The binder covers a strand, the loop after it and one face of a helix on its target, a neutral zinc metallopeptidase from Bacillales. All structures and binding effects described here are computed, not measured.

Target sequence: MKNGYPRQGLRIRCEQGVHSEVRRACLGFAKWLRKEFEFPIRVVVYLKKDYQIKSQTDKELVSGTFFGPYYKNEEPYIRIATGDYSELLGESGQDNALWAILGTFAHELGHYYQWIDDELDDEDAEEGAENNREYMLDLFAETIEHP

Starting binder: MKDYDDIVEMNMLAKFKGRDYTVTSFLDEEENRFILRITAIDKNGEVRELVSRPYTDEEVKDGKTSLEVINFISKEFDKNAKEYLEKADEAFNQ

Predicted starting complex, target first:
């Protein structure tokens, strides 16, 4: 934290073993996101090789999680399970498999902005995150032919 | 002061022989060269640089953007991961 202000920006950290196409697509999406959206408090997105990850709040297995610290001088983070990519690829093709993973990414970013605005505990938080997913993916899709 | 993410990089977390390594591929703007770097945290909590592999312009000439070059370098790491991590482990234990 510099001059009493939090660090800013969107960062990707990738576990070894995450498929290279998932990593490529997420890096490309993040580059676009940095151009089009603000990240006033640094958030790191961890790409996990796991098929699913355990939610910190309810201990259920999920595709993505957002952790927002109680205080805004601590940095939040996102985890995205990517281990189902090979299954999604076989069932739906590469583009749809990548869109699904980018969708999880965008959904968790919805929670990031809710956390910034102190709205994470709202009853409609999950609906809001899903609306953010659709919003970001619709915008991104207009700039590219495929993920 | 400027604090933003317009420098594209890949940051990878790897575990090898019981130790956590950070593998980074990025553009070093001062040297104007792409680098693959592997680090780990030592017993004193300090970051140690264990591998630094700069790429020449010829090696990355097919990349048209920094993102394309970083993706290429990251795939090169994927293909040679065991060799790179063995070198990092040897350097750490010296």
């Amino acid at each position: 934290m510099k001059n009493g202000y939090p660090r800013q920006g969107l960062r990707i950290r990738c576990e070894q073993g995450v498929h290279s196409e998932v990593r490529r697509a997420c890096l490309g999406f993040a580059k676009w996101l940095r151009k089009e959206f603000e990240f006033p408090i640094r958030v790191v997105v961890y790409l996990k090789k796991d098929y699913q990850i355990k939610s910190q709040t309810d201990k259920e297995l999920v595709s993505g999680t957002f952790f927002g610290p109680y205080y805004k001088n601590e940095e939040p983070y996102i985890r995205i399970a990517t281990g189902d990519y090979s299954e999604l690829l076989g069932e739906s093709g590469q583009d749809n498999a990548l869109w699904a993973i980018l969708g999880t990414f965008a959904h968790e970013l919805g929670h990031y902005y809710q956390w910034i605005d102190d709205e994470l505990d709202d009853e409609d938080a999950e609906e809001g995150a899903e609306n953010n997913r659709e919003y970001m993916l619709d915008l991104f899709a207009e700039t590219i032919e495929h993920p | 002061m400027k604090d933003y993410d317009d420098i594209v990089e890949m940051n990878m977390l790897a575990k090898f022989k019981g130790r956590d390594y950070t593998v980074t591929s990025f553009l070093d703007e001062e040297e104007n060269r792409f680098i693959l770097r592997i680090t780990a945290i030592d017993k004193n909590g300090e970051v140690r640089e264990l591998v630094s592999r700069p790429y020449t312009d010829e090696e990355v000439k097919d990349g048209k953007t920094s993102l394309e070059v970083i993706n290429f370098i990251s795939k090169e790491f994927d293909k040679n991961a065991k060799e790179y991590l063995e070198k990092a482990d040897e350097a750490f234990n010296q």

The binder's first strand pairs with the backbone of target C14 and Q16, while its second helix meets target S20, R23, R24 and L27. Each candidate is made from and compared with the baseline, the best design so far, initially this one.

## Candidate 1: L85Q

Under L85Q, predicted binding is far worse. This second-helix leucine only grazes target Q16; glutamine makes no lasting contact, and the binder shifts. The leucine may support the binder's own packing.

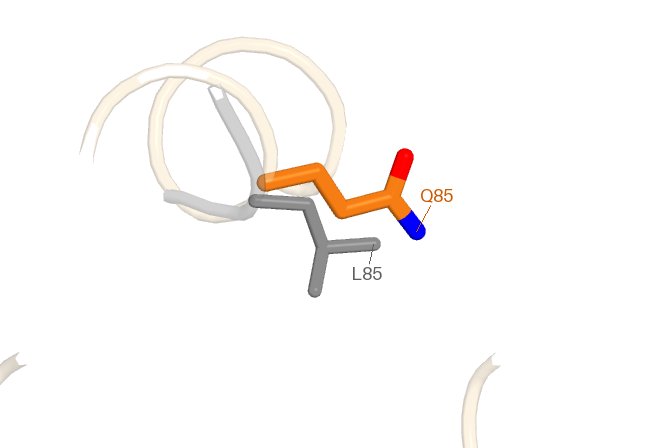
L85Q, with the old binder laid onto the new pose and no target residue near enough to draw (close-ups show old side chains gray, new ones orange and target residues blue). In every panel, a dashed line is a polar contact in that particular model; the discussion ignores those that don't recur across predictions.

## Candidate 2: L13Q/K75Y

L13Q/K75Y is expected to leave the binder holding on much less tightly. First-strand L13 rests against target R13 and Y46, and second-helix K75 against target S20. The variant has no reliable placement, and neither replacement can be singled out.

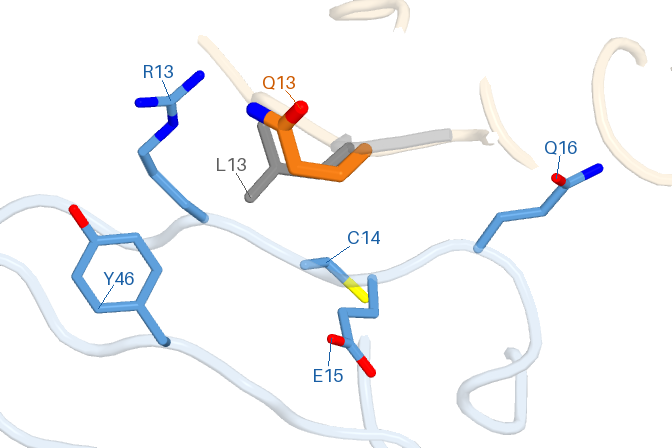
L13Q, overlaid on the earlier pose, with target R13, C14, E15, Q16 and Y46.

## Candidate 3: L13G

Predicted binding, given L13G, drops steeply. No dependable complex emerges. Glycine offers nothing in place of leucine's contacts with target R13 and Y46, and its flexibility may loosen the pairing strand.

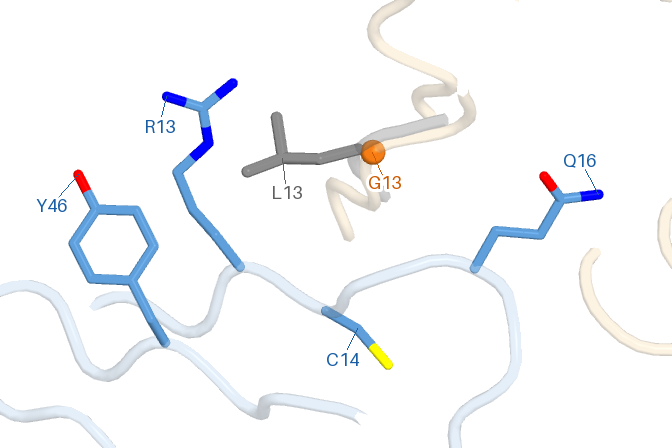
L13G, overlaid on the earlier pose, with target R13, C14, Q16 and Y46.

## Candidate 4: K15S/A81K

For the K15S/A81K variant, computed binding strength shrinks greatly. First-strand K15 and second-helix A81 only brush target Q16, so their contacts hardly explain why the binder's placement becomes uncertain.

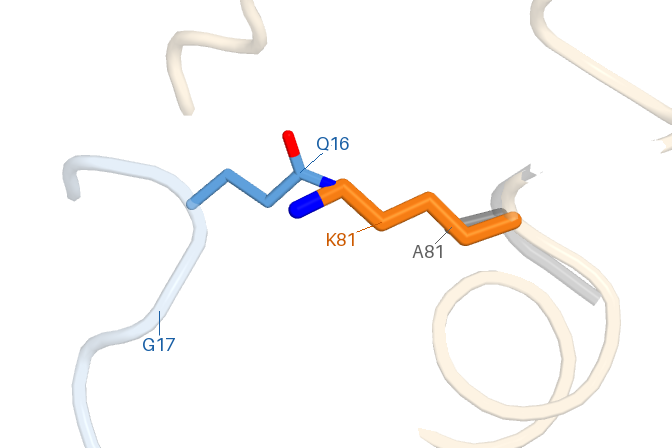
A81K, overlaid on the earlier pose, with target Q16 and G17.

## Candidate 5: M1H

Under M1H, modelled binding is much worse. The complex becomes ill-defined, although M1, in the binder's opening loop, has no stable target contact to lose. The contacts offer no explanation.

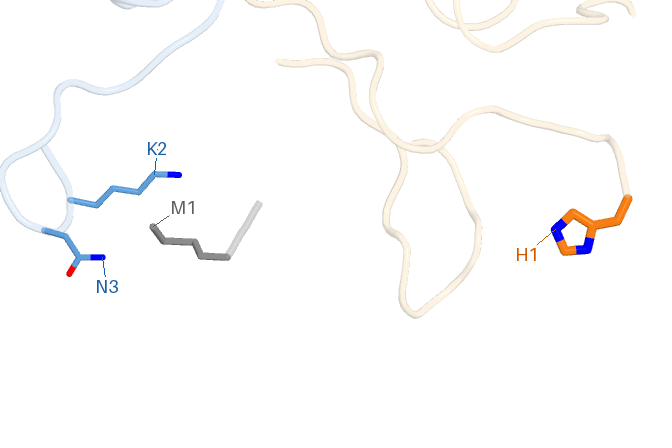
M1H, overlaid on the earlier pose, with target K2 and N3.

## Candidate 6: K75H

K75H is predicted to leave the binder less tightly bound. Lysine lies against target S20, whereas histidine only skims target R23. The shorter, stiffer side chain may be unable to reproduce that packing.

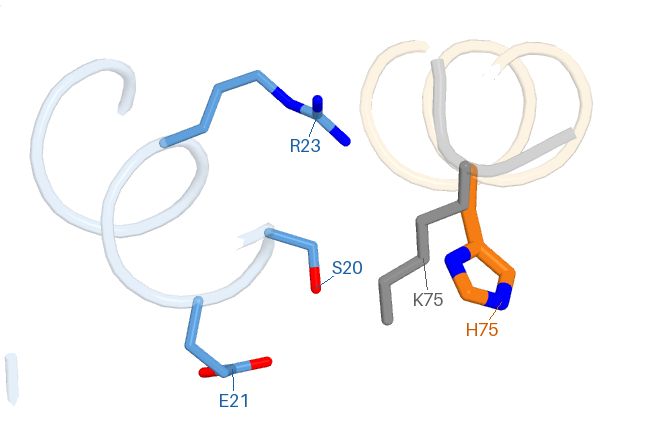
K75H with target S20, E21 and R23.

## Candidate 7: A14E/K15E

Computed binding, given A14E/K15E, drops sharply. In the baseline's first strand, A14 sits against target Q16 and K15 grazes it. The variant cannot be placed reliably; two new negative charges near target E15 may be unfavorable.

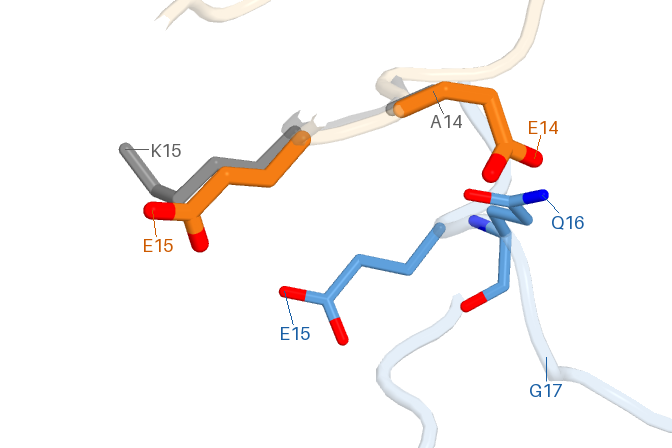
A14E/K15E, overlaid on the earlier pose, with target E15, Q16 and G17.

## Candidate 8: M1A/F77L

For M1A/F77L, predicted binding strength shrinks severely. Binder M1 has no lasting target contact and second-helix F77 only brushes target Q16, leaving the loss of a defined complex unexplained.

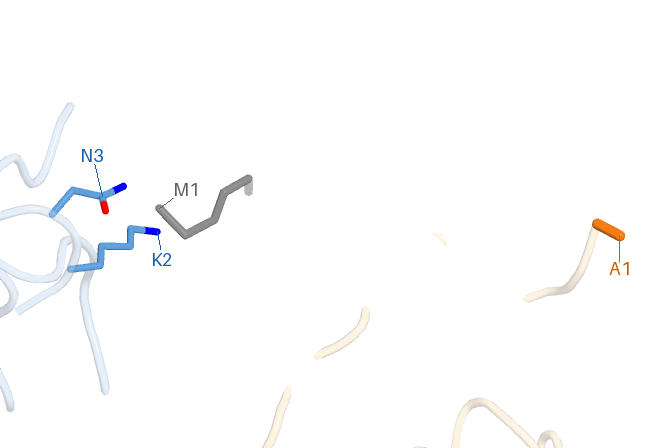
M1A, overlaid on the earlier pose, with target K2 and N3.

## Candidate 9: E9A/D78N

Under E9A/D78N, predicted binding is far worse. The binder's loop residue E9 and second-helix D78 form salt bridges with target R11 and R23, respectively. Both charges disappear and placement becomes uncertain; either loss could be responsible.

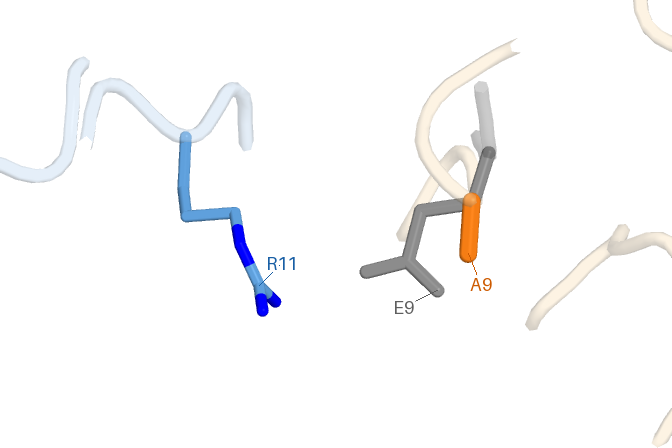
E9A, overlaid on the earlier pose, with target R11.

## Candidate 10: L13A

L13A is expected to leave the binder much less tightly bound. No reliable complex emerges. Alanine is less flexible than glycine yet also fails, suggesting that lost side-chain contact with target R13 and Y46 matters when nothing replaces it.

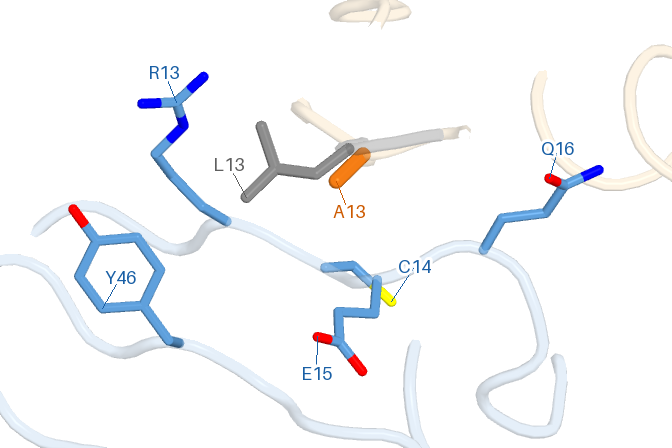
L13A, overlaid on the earlier pose, with target R13, C14, E15, Q16 and Y46.

## Candidate 11: D5L/F77A

Modelled binding, given D5L/F77A, drops steeply. Leucine cannot keep the salt bridge from binder loop residue D5 to target R11, and alanine removes a ring that grazes target Q16. Either could account for the uncertain placement.

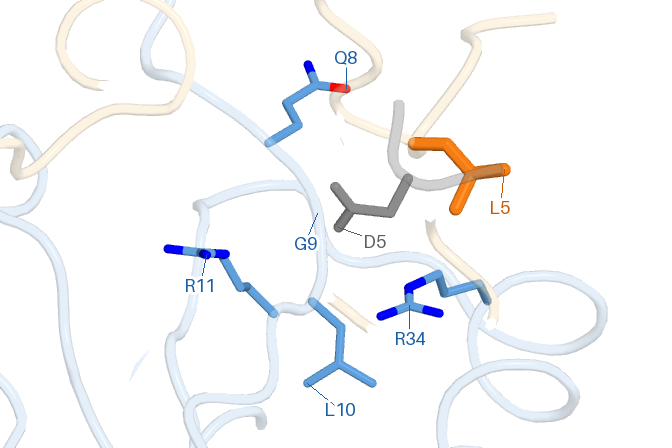
D5L with target Q8, G9, L10, R11 and R34.

## Candidate 12: D3E/D78N

For D3E/D78N, computed binding strength shrinks greatly. The complex is again ill-defined. Binder loop residue D3 only skims target Q8, so suspicion falls on losing D78's salt bridge to target R23, though D78N is not tested alone.

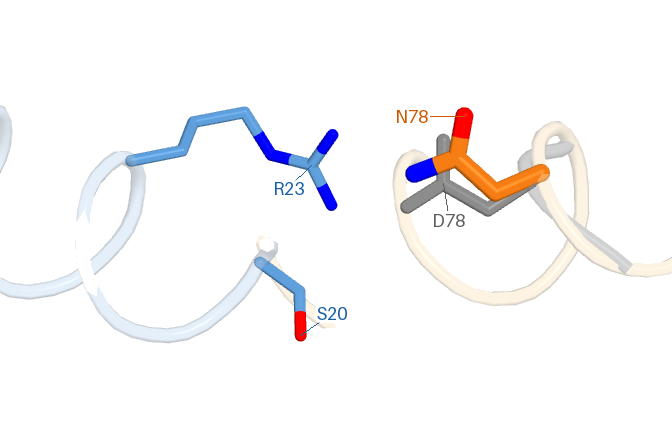
D78N, overlaid on the earlier pose, with target S20 and R23.

## Candidate 13: M1Y/D78K

Under M1Y/D78K, predicted binding is much worse. The binder has no dependable placement. Lysine may repel target R23 where aspartate attracts it, but replacing binder M1 alone is also damaging in candidate 5, so the cause stays open.

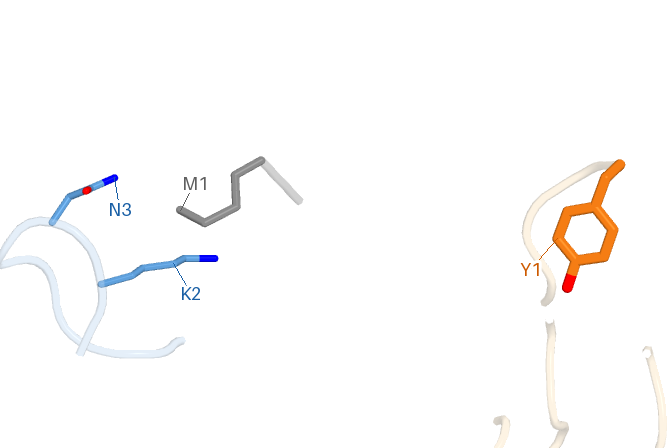
M1Y, overlaid on the earlier pose, with target K2 and N3.

## Candidate 14: N11V

N11V is predicted to leave the binder more tightly bound. This first-strand position gives up a hydrogen bond to target R13 but still packs against it and keeps its backbone bond to target C14. Binder M12 loses its packing against target Q16. Valine's branched side chain favors strands, so it may steady the pairing. N11V becomes the baseline.

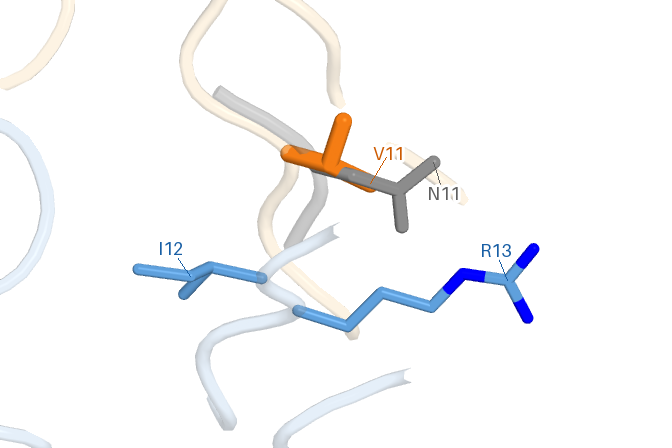
N11V with target I12 and R13.

## Candidate 15: D5E

Predicted binding, given D5E, stays about level. In this baseline, binder D5 only brushes target R34, and glutamate finds no lasting partner, so little seems at stake. D5E is not kept.

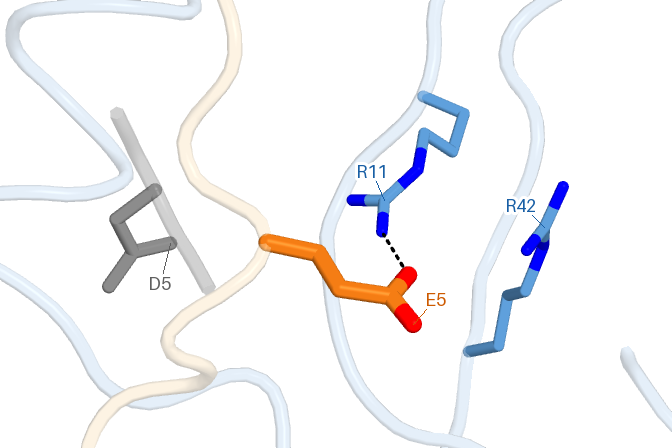
D5E, with the old binder laid onto the new pose, beside target R11 and R42.

## Candidate 16: I7K/L13D

For I7K/L13D, computed binding strength grows. Binder loop residue I7 grazes target R11 and R34, while lysine makes no stable contact. At binder position 13, packing against target R13 and Y46 gives way to a salt bridge with R13, and the backbone bonds to target C14 and Q16 persist. Binder M12 gains packing against both C14 and Q16.

Aspartate may compensate for the lost leucine with a charge that glutamine, glycine and alanine lack. However, it arrives with I7K and on top of N11V, so its own share is unknown. Both replacements join the baseline.

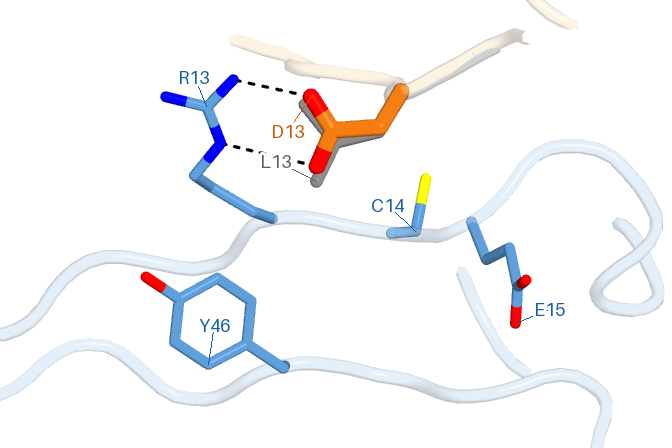
L13D with target R13, C14, E15 and Y46.

## Candidate 17: A81G

Under A81G, modelled binding is essentially unaffected. Alanine's faint contact with target Q16 disappears, apparently at little cost. The baseline keeps A81.

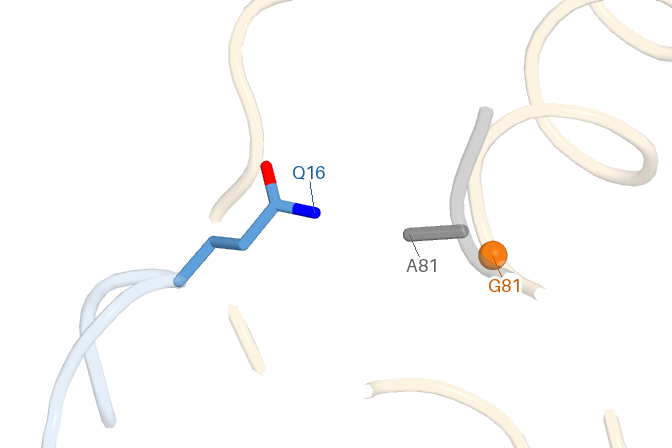
A81G with target Q16.

## Candidate 18: K75P

K75P is expected to leave the binder far less tightly bound. The lysine resting on target S20 is gone, and placement becomes unreliable. Proline lacks a backbone hydrogen-bond donor and may also distort the second helix.

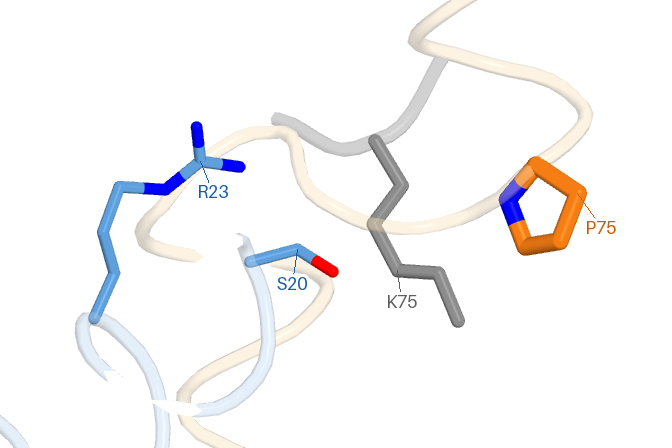
K75P, overlaid on the earlier pose, with target S20 and R23.

## What the target wants

The best design is I7K/N11V/L13D, predicted to bind far better than the start: MKDYDDKVEMVMDAKFKGRDYTVTSFLDEEENRFILRITAIDKNGEVRELVSRPYTDEEVKDGKTSLEVINFISKEFDKNAKEYLEKADEAFNQ

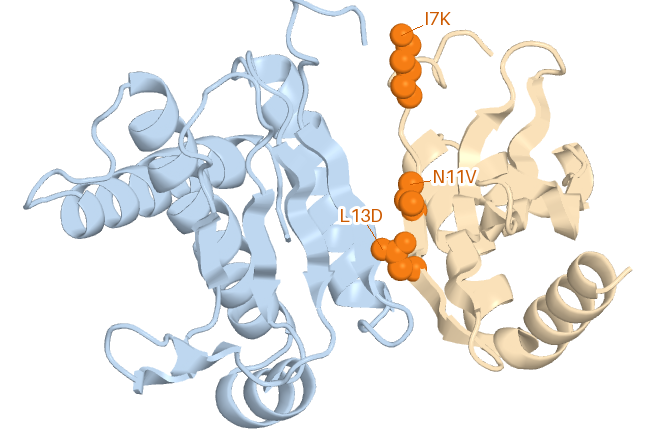
The final complex, with the target pale blue, the binder pale orange and the side chains of I7K/N11V/L13D as orange spheres.

The predictions favor a binder strand whose positions 11 and 13 pair with the target backbone at C14 and Q16. Target R13 is best met by valine at 11 and, in the combination tested, aspartate at 13. Nonpolar binder residues surround this pairing: V8 on target K31, M10 on target C14, R23 and L27, M12 on target C14, Q16 and R23, and A14 on target Q16.

On the second helix, the favored design keeps hydrophobic L67 against target L27, polar N71 against target R24, long K75 against target S20 and acidic D78 paired with target R23. Binder V8, M10, M12, L67 and N71 are never varied, so their case rests on modelled contacts alone.

In the binder, the predictions disfavor glycine or alanine at 13, histidine or proline at 75, glutamine at 85 and, for unclear reasons, histidine at 1. Paired replacements also argue, less directly, against removing the negative charge at 78, shrinking F77 or making both 14 and 15 acidic.